Nanobody mutations against an EF-Tu C-terminal domain protein

A lone lysine, set in a loop beside a patch of beta strands, stands out at the site studied here. It belongs to the target, a translation elongation factor EFTu/EF1A C-terminal domain-containing protein from Flavobacteriales. The binder is a nanobody, whose variable loops are called CDR1, CDR2 and CDR3.

Target sequence: MLQSHFVALLTYVSEKNGGRKTPASSGYRPTLKFTYIDGEFSGVQHFIDTDLVFAGDTVSAEITLINTDNFKGKLYVGLDFEFFEGPILIGSGIITQIGKEFMLFQNEKR

Starting nanobody: QGQLVESGGGLVQPGGSLRLSCADAGSIDDILSMGWYRQAPGKERELVARIWYGIFINYADFVKGRFTISRDNAKSTLYLQMNSLKPEDTAMYYCAKRAFTSRGGAETYWGQGTRVTVSA

Structure prediction before any mutation:
Amino acid sequence: MLQSHFVALLTYVSEKNGGRKTPASSGYRPTLKFTYIDGEFSGVQHFIDTDLVFAGDTVSAEITLINTDNFKGKLYVGLDFEFFEGPILIGSGIITQIGKEFMLFQNEKR
Amino acid sequence: QGQLVESGGGLVQPGGSLRLSCADAGSIDDILSMGWYRQAPGKERELVARIWYGIFINYADFVKGRFTISRDNAKSTLYLQMNSLKPEDTAMYYCAKRAFTSRGGAETYWGQGTRVTVSA
């Protein structure tokens, strides 16, 4: 059973504003930048209810972060982020749900 | 790029209500979010409420169910219904819009603000 770290609502930049020219499929791993968290990260998008996502689409996706070391206590419902291919903004997302087991990880006392 | 104009501020007693409006003359294409922020004298600007993609809403913790954000797409207007107002809600209230641009990024546009004063 695949366990994602969180669910996000994503919107992809339209093609007219420089978004992707080809659709994305599950497994897509752009660079993420979170509000208030320094650095660039990788997160795999697994789309819910669709096989392909086109520029301009809004979609829900399960997100799995490649490295979680910088996120303890920092992720919450309503946190927004942007995702990129190199310098090109491809889309934006907002966390709508945090995975049950990842929430326990984040809430550990120090 | 589109102009945001806030209105509806004013002086009210504690427990009172106000409805803020933000008229958006710009395009609604590629809007990521619209929201209300506030800044009290001597404090940093802080989020009050924000609506993402027209459907996901988040509120700051201090709102505690007292305020409601909404958008009327036909009028291109964002609203903030403010109930049960407290003296600590006294601040300048700003409308903000964040949107993707043709330059390959996103930008945030701010209104000039509307003043809310809550005092006996």

All structures are computer models, and the effects on binding are predicted from them rather than measured. Residues are numbered sequentially along each chain, not by an antibody scheme. Each round compares one mutation with the reference, the best design so far. The first reference is the starting nanobody, which cannot be placed on the target with confidence.

1. Problem: What does arginine in place of Ala106, in CDR3, do to binding? Solution: The variant is predicted to bind more weakly, so alanine stays. A methyl group gives way to a long, positive side chain, but neither design has a reliable pose from which to read a cause.

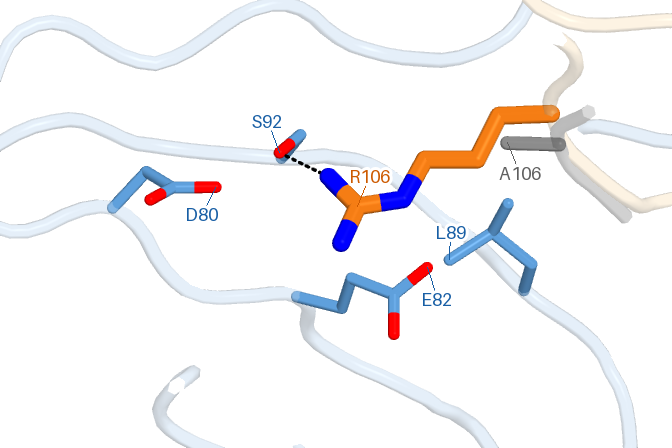
Arginine (orange) in place of Ala106 (gray), with target residues Asp80, Glu82, Leu89 and Ser92 in blue. Dashes in these pictures mark polar contacts in a single prediction; the text counts only contacts that most of the models share.

2. Problem: How does aspartate in place of Arg98, in CDR3, fare? Solution: The modelled interaction gets weaker, and arginine is kept. The mutation reverses the charge and shortens the side chain. With both poses uncertain, the loss cannot be traced to a contact.

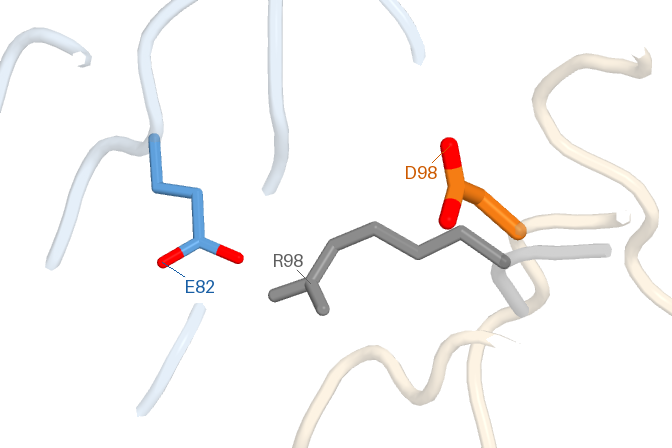
Aspartate in place of Arg98, with target Glu82.

3. Problem: What follows from aspartate in place of Phe56, in CDR2? Solution: Predicted binding is weaker, and the reference stands. Trading an aromatic ring for a small acid removes nonpolar surface, though neither model is settled enough to show whether that is the reason.

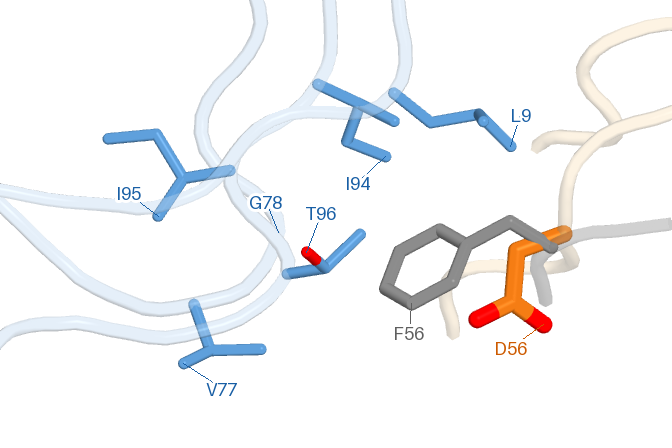
Aspartate in place of Phe56, with target residues including Val77, Ile94 and Thr96.

4. Problem: What is the effect of valine in place of Phe100, in CDR3? Solution: The nanobody is expected to bind more weakly, so phenylalanine remains. Valine is also hydrophobic, but smaller and branched. No dependable contacts are available to explain the difference.

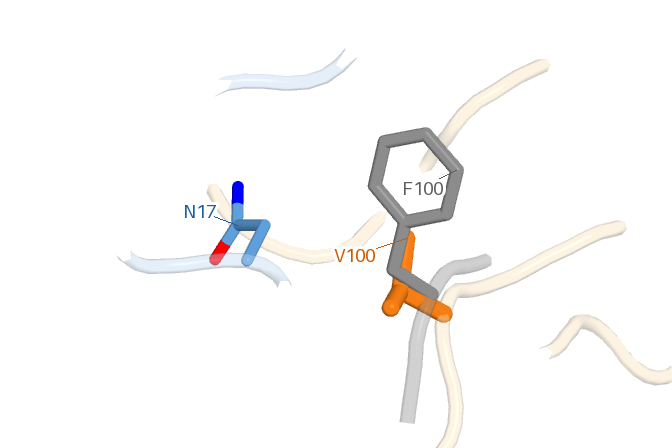
Valine in place of Phe100, with target Asn17 and the old binder laid onto the new pose.

5. Problem: What happens with glycine in place of Ser102, in CDR3? Solution: The modelled interaction weakens, and the mutation is dropped. Glycine removes a hydroxyl and may loosen the loop, but this is conjecture while the binder's placement is unresolved.

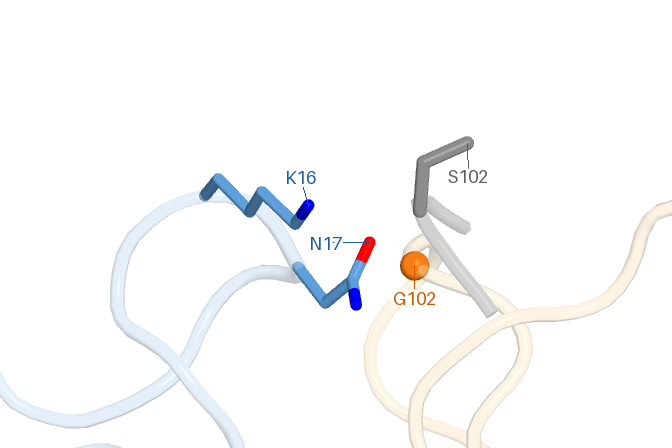
Glycine in place of Ser102, with target Lys16 and Asn17.

6. Problem: How does threonine in place of Gly105, in CDR3, compare? Solution: This variant is predicted to bind far more tightly and becomes the reference. A confident pose now appears, in which Thr105 just grazes target Leu89. So light a contact hardly explains so large a gain. Threonine restricts the backbone much more than glycine does, and it may hold CDR3 in a shape that suits the site.

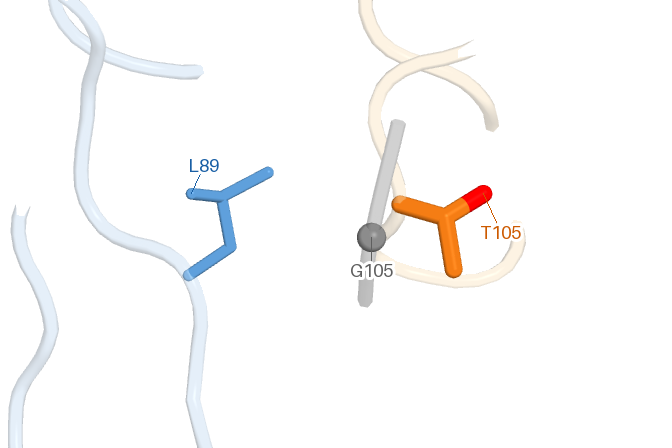
Threonine in place of Gly105, with target Leu89.

7. Problem: What does glycine in place of Asp29, in CDR1, change? Solution: The computed interaction gets weaker, so aspartate stays. Asp29 forms a salt bridge with target Lys16, the loop lysine, whereas glycine makes no lasting contact. Losing that charge pair is the likely cost.

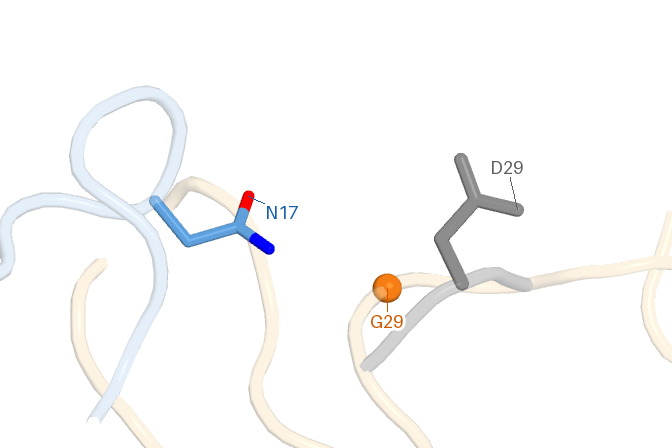
Glycine in place of Asp29, with target Asn17 and the old binder superposed on the new pose.

8. Problem: What comes of histidine in place of Arg50, in CDR2? Solution: The variant is predicted to bind more weakly and is set aside. Arg50 makes a salt bridge with target Asp80, while the shorter, mostly neutral histidine finds no steady partner. Binder Tyr53 also stops resting against target Thr58. The trouble may be that contacts are given up with nothing in return.

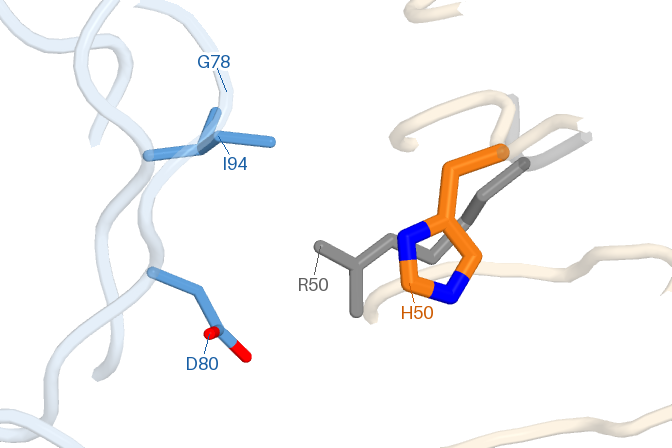
Histidine in place of Arg50, with target Gly78, Asp80 and Ile94.

9. Problem: How does the design respond to tyrosine in place of Ala106, in CDR3? Solution: The modelled interaction gets much weaker, and the reference holds. Ala106 lightly brushes target Glu82 and Leu89, and with tyrosine the binder no longer has a reliable pose. Since arginine also loses here, the position probably has little room for a large side chain.

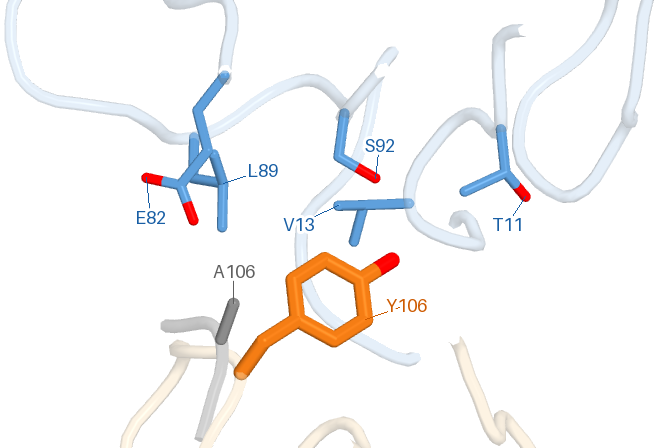
Tyrosine in place of Ala106, with target residues including Glu82, Leu89 and Ser92.

10. Problem: What comes of glutamine in place of Arg50, in CDR2? Solution: The nanobody is predicted to bind more tightly, and Gln50 joins Thr105 in the reference. The salt bridge to target Asp80 goes, and glutamine only skims target Gly78 and Ile94. Elsewhere, binder Tyr53 gains packing against target Leu10 and Ser92 and a hydrogen bond to that serine, while binder Leu32 loses its packing on target Thr11. Histidine loses the same salt bridge without these gains, so the benefit plausibly comes from how CDR2 settles around glutamine.

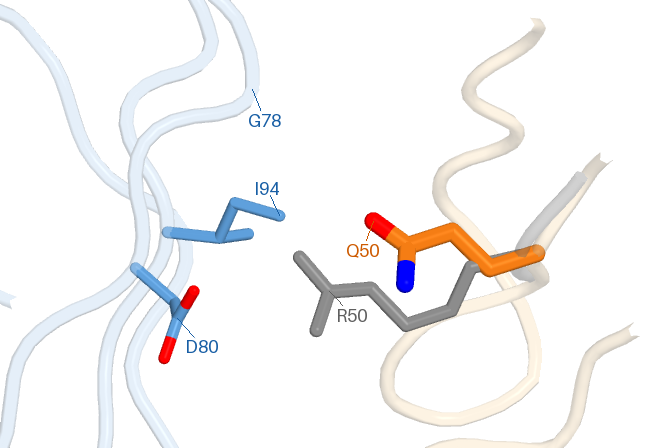
Glutamine in place of Arg50, with target Gly78, Asp80 and Ile94.

11. Problem: What happens with tyrosine in place of Asp30, in CDR1? Solution: Predicted binding is far weaker, so aspartate is retained. Asp30 hydrogen-bonds to target Ser14 and Asn17, and the tyrosine variant cannot be placed with confidence. A compact carboxylate seems to fit this polar loop in a way that a bulky ring cannot.

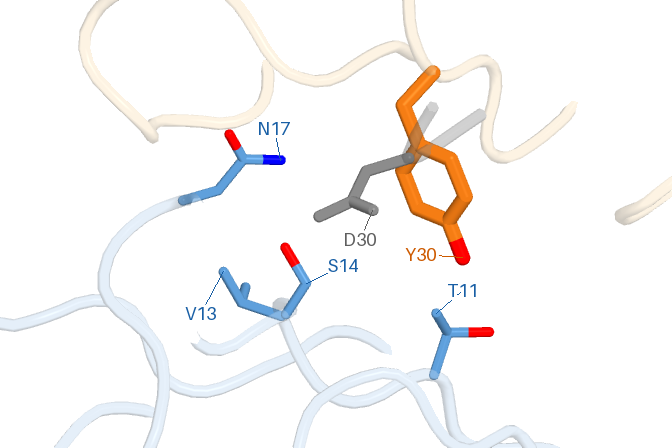
Tyrosine in place of Asp30, with target Thr11, Val13, Ser14 and Asn17.

12. Problem: How does isoleucine in place of Thr101, in CDR3, fare? Solution: The modelled interaction becomes much weaker, and threonine stays. Both side chains make only glancing contact with target Asn17, so the contacts do not explain the result. The threonine hydroxyl might help support the loop's shape.

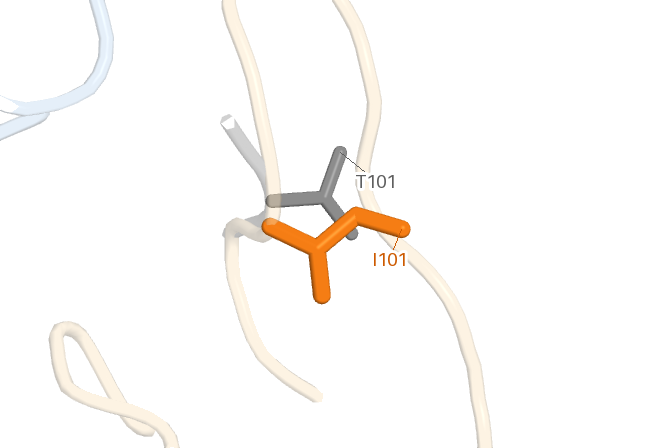
Isoleucine in place of Thr101, with no target residue near enough to be drawn.

13. Problem: What is the effect of threonine in place of Phe56, in CDR2? Solution: The variant is expected to bind far more weakly and is not kept. Phe56 lies against target Ile94 and Thr96, and with threonine the pose becomes uncertain. A small polar side chain probably cannot cover this stretch of strand as the ring does.

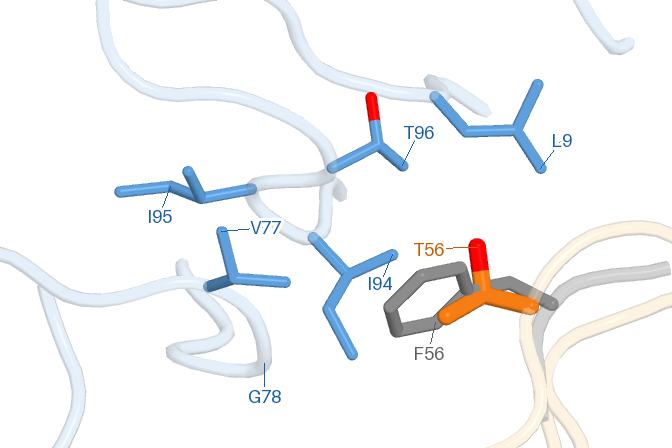
Threonine in place of Phe56, with the variant laid onto the earlier pose and target residues including Ile94 and Thr96.

14. Problem: What does leucine in place of Phe56, in CDR2, do? Solution: Again the computed interaction gets far weaker, leaving the reference unchanged. The ring's packing against target Ile94 and Thr96 gives way to an unreliable pose. With aspartate, threonine and leucine all losing, hydrophobicity alone appears insufficient, and the ring's size or flat shape may be what counts.

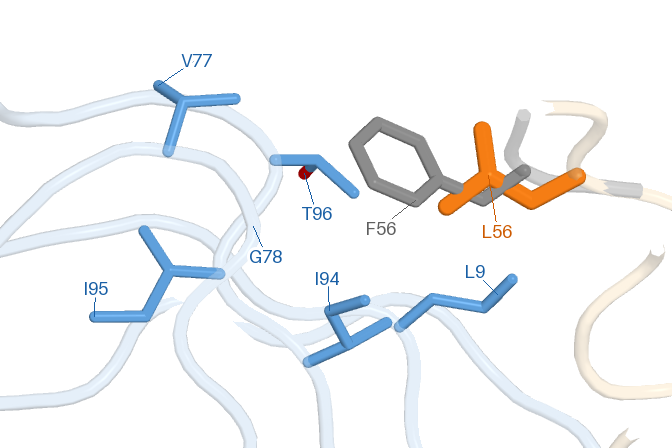
Leucine in place of Phe56, with target residues including Leu9, Ile94 and Thr96.

15. Problem: What follows from aspartate in place of Leu32, in CDR1? Solution: The design is predicted to bind much more weakly, so leucine remains. Leu32 sits against target Ser92, while the aspartate variant has no well-defined placement. Pressing a carboxylate onto this uncharged surface would strip away its water without supplying an opposite charge, which may explain the loss.

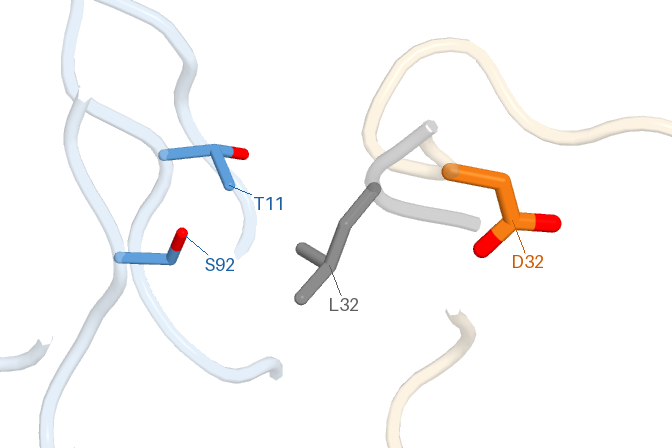
Aspartate in place of Leu32, with target Thr11 and Ser92 and the variant superposed on the earlier pose.

16. Problem: How does phenylalanine in place of Trp52, in CDR2, compare? Solution: The modelled interaction weakens sharply, and tryptophan is kept. Both rings pack against target Asp80 and Ile94, so a change of partners does not account for it. The broader indole of tryptophan may fill the space more completely.

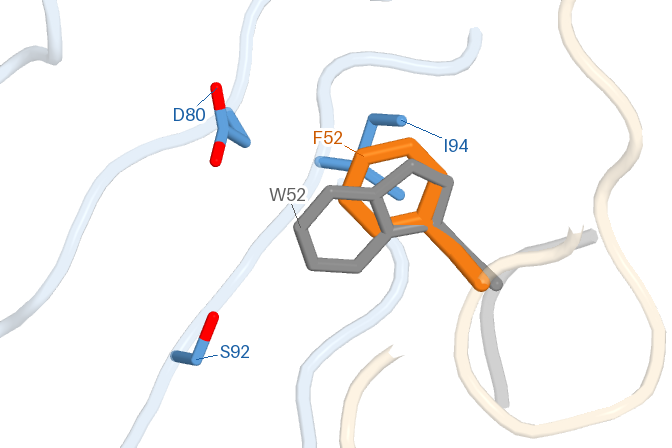
Phenylalanine in place of Trp52, with target Asp80, Ser92 and Ile94.

17. Problem: What happens with alanine in place of Tyr53, in CDR2? Solution: The modelled interaction gets stronger, and Ala53 enters the reference. Tyr53 packs against target Leu9, Leu10, Thr11, Thr58, Ser92 and Gly93, with hydrogen bonds to the last two. Alanine merely brushes target Leu9, Thr11 and Thr58. However, binder Trp52 leaves target Asp80 and gains target Leu9 and Leu10, while binder Leu32 regains target Thr11. Removing the tyrosine ring seems to let these neighbours fit better, outweighing its own lost contacts.

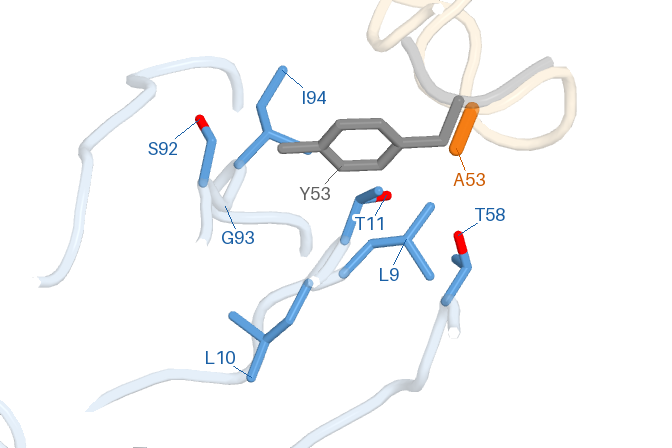
Alanine in place of Tyr53, with target residues including Leu9, Thr11, Thr58 and Ser92.

18. Problem: What does threonine in place of Ser102, in CDR3, do to binding? Solution: Predicted binding is about the same, and the reference keeps serine. The backbone of Ser102 hydrogen-bonds to target Asn17, which threonine only grazes. That bond may contribute little, or its loss may be offset in ways the contacts do not show.

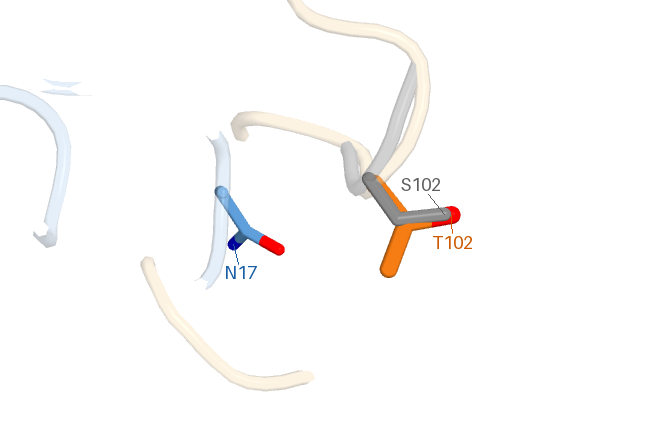
Threonine in place of Ser102, with target Asn17.

19. Problem: How does the design respond to histidine in place of Leu32, in CDR1? Solution: The modelled interaction is essentially unchanged, so leucine stays. Both residues rest against target Thr11 and Ser92. Binder Trp52 trades target Leu10 and Thr11 for Asp80, while binder Phe100 gains packing on target Tyr12 and a backbone hydrogen bond to target Asn17. These shifts may cancel, and the position appears to tolerate a mostly neutral ring far better than an acid.

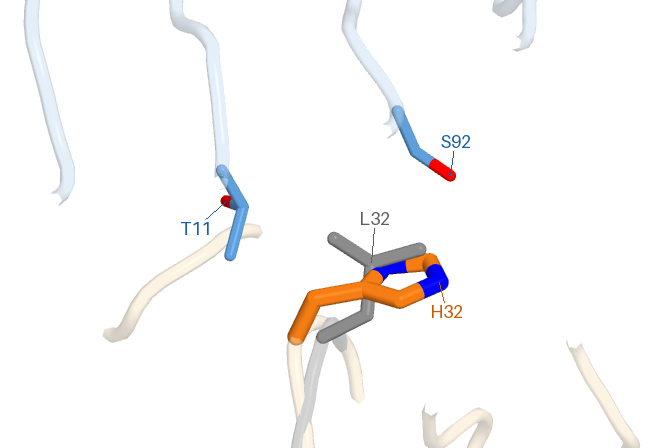
Histidine in place of Leu32, with target Thr11 and Ser92.

The best design of the series is the reference from round 17, with glutamine in place of Arg50, alanine in place of Tyr53 and threonine in place of Gly105. It has a confidently modelled interface and is predicted to bind far more tightly than the starting nanobody.

Final nanobody: QGQLVESGGGLVQPGGSLRLSCADAGSIDDILSMGWYRQAPGKERELVAQIWAGIFINYADFVKGRFTISRDNAKSTLYLQMNSLKPEDTAMYYCAKRAFTSRGTAETYWGQGTRVTVSA

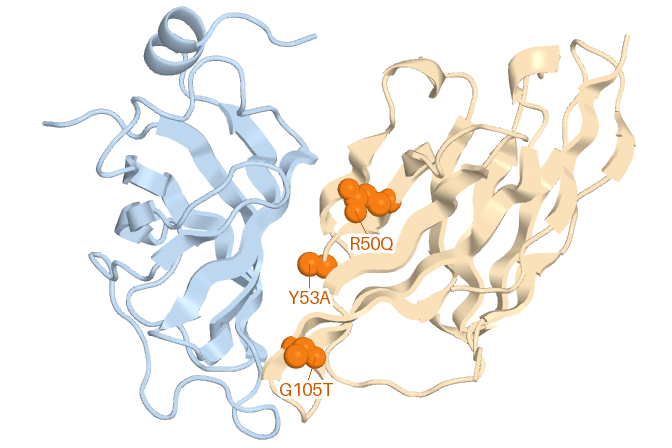
The whole final complex, with the target pale blue, the binder pale orange and the side chains that differ from the start as orange spheres.

Against this target, the predictions favor large aromatic side chains laid across the strands. Binder Trp52 covers target Leu9 to Thr11 and Ser92 to Ile94, binder Phe56 meets target Ile94 and Thr96, and binder Phe100 lies over target Thr11, Val13, Leu89, Gly91 and Ser92. Binder Ile55 adds packing against target Leu9, and either leucine or histidine at binder position 32 serves against target Thr11 and Ser92.

Around this core, the models favor matched polar partners. Binder Asp29 pairs with target Lys16, binder Asp30 hydrogen-bonds to target Ser14 and Asn17, and binder Arg98 forms a salt bridge with target Glu82. Binder positions with little direct contact matter too: the preferred residues are threonine at 101 and 105, glutamine at 50, and alanine at 53 and 106. Position 102 accepts serine or threonine.

The predictions argue against shrinking the binder's aromatic residues at 52, 56 and 100, placing an acid at 32 or 98, adding bulk at 30 or 106, or using glycine at 29, 102 or 105. They also caution against keeping a side chain just because it makes contacts, since the smaller Gln50 and Ala53 are favored, apparently for what they let their neighbours do.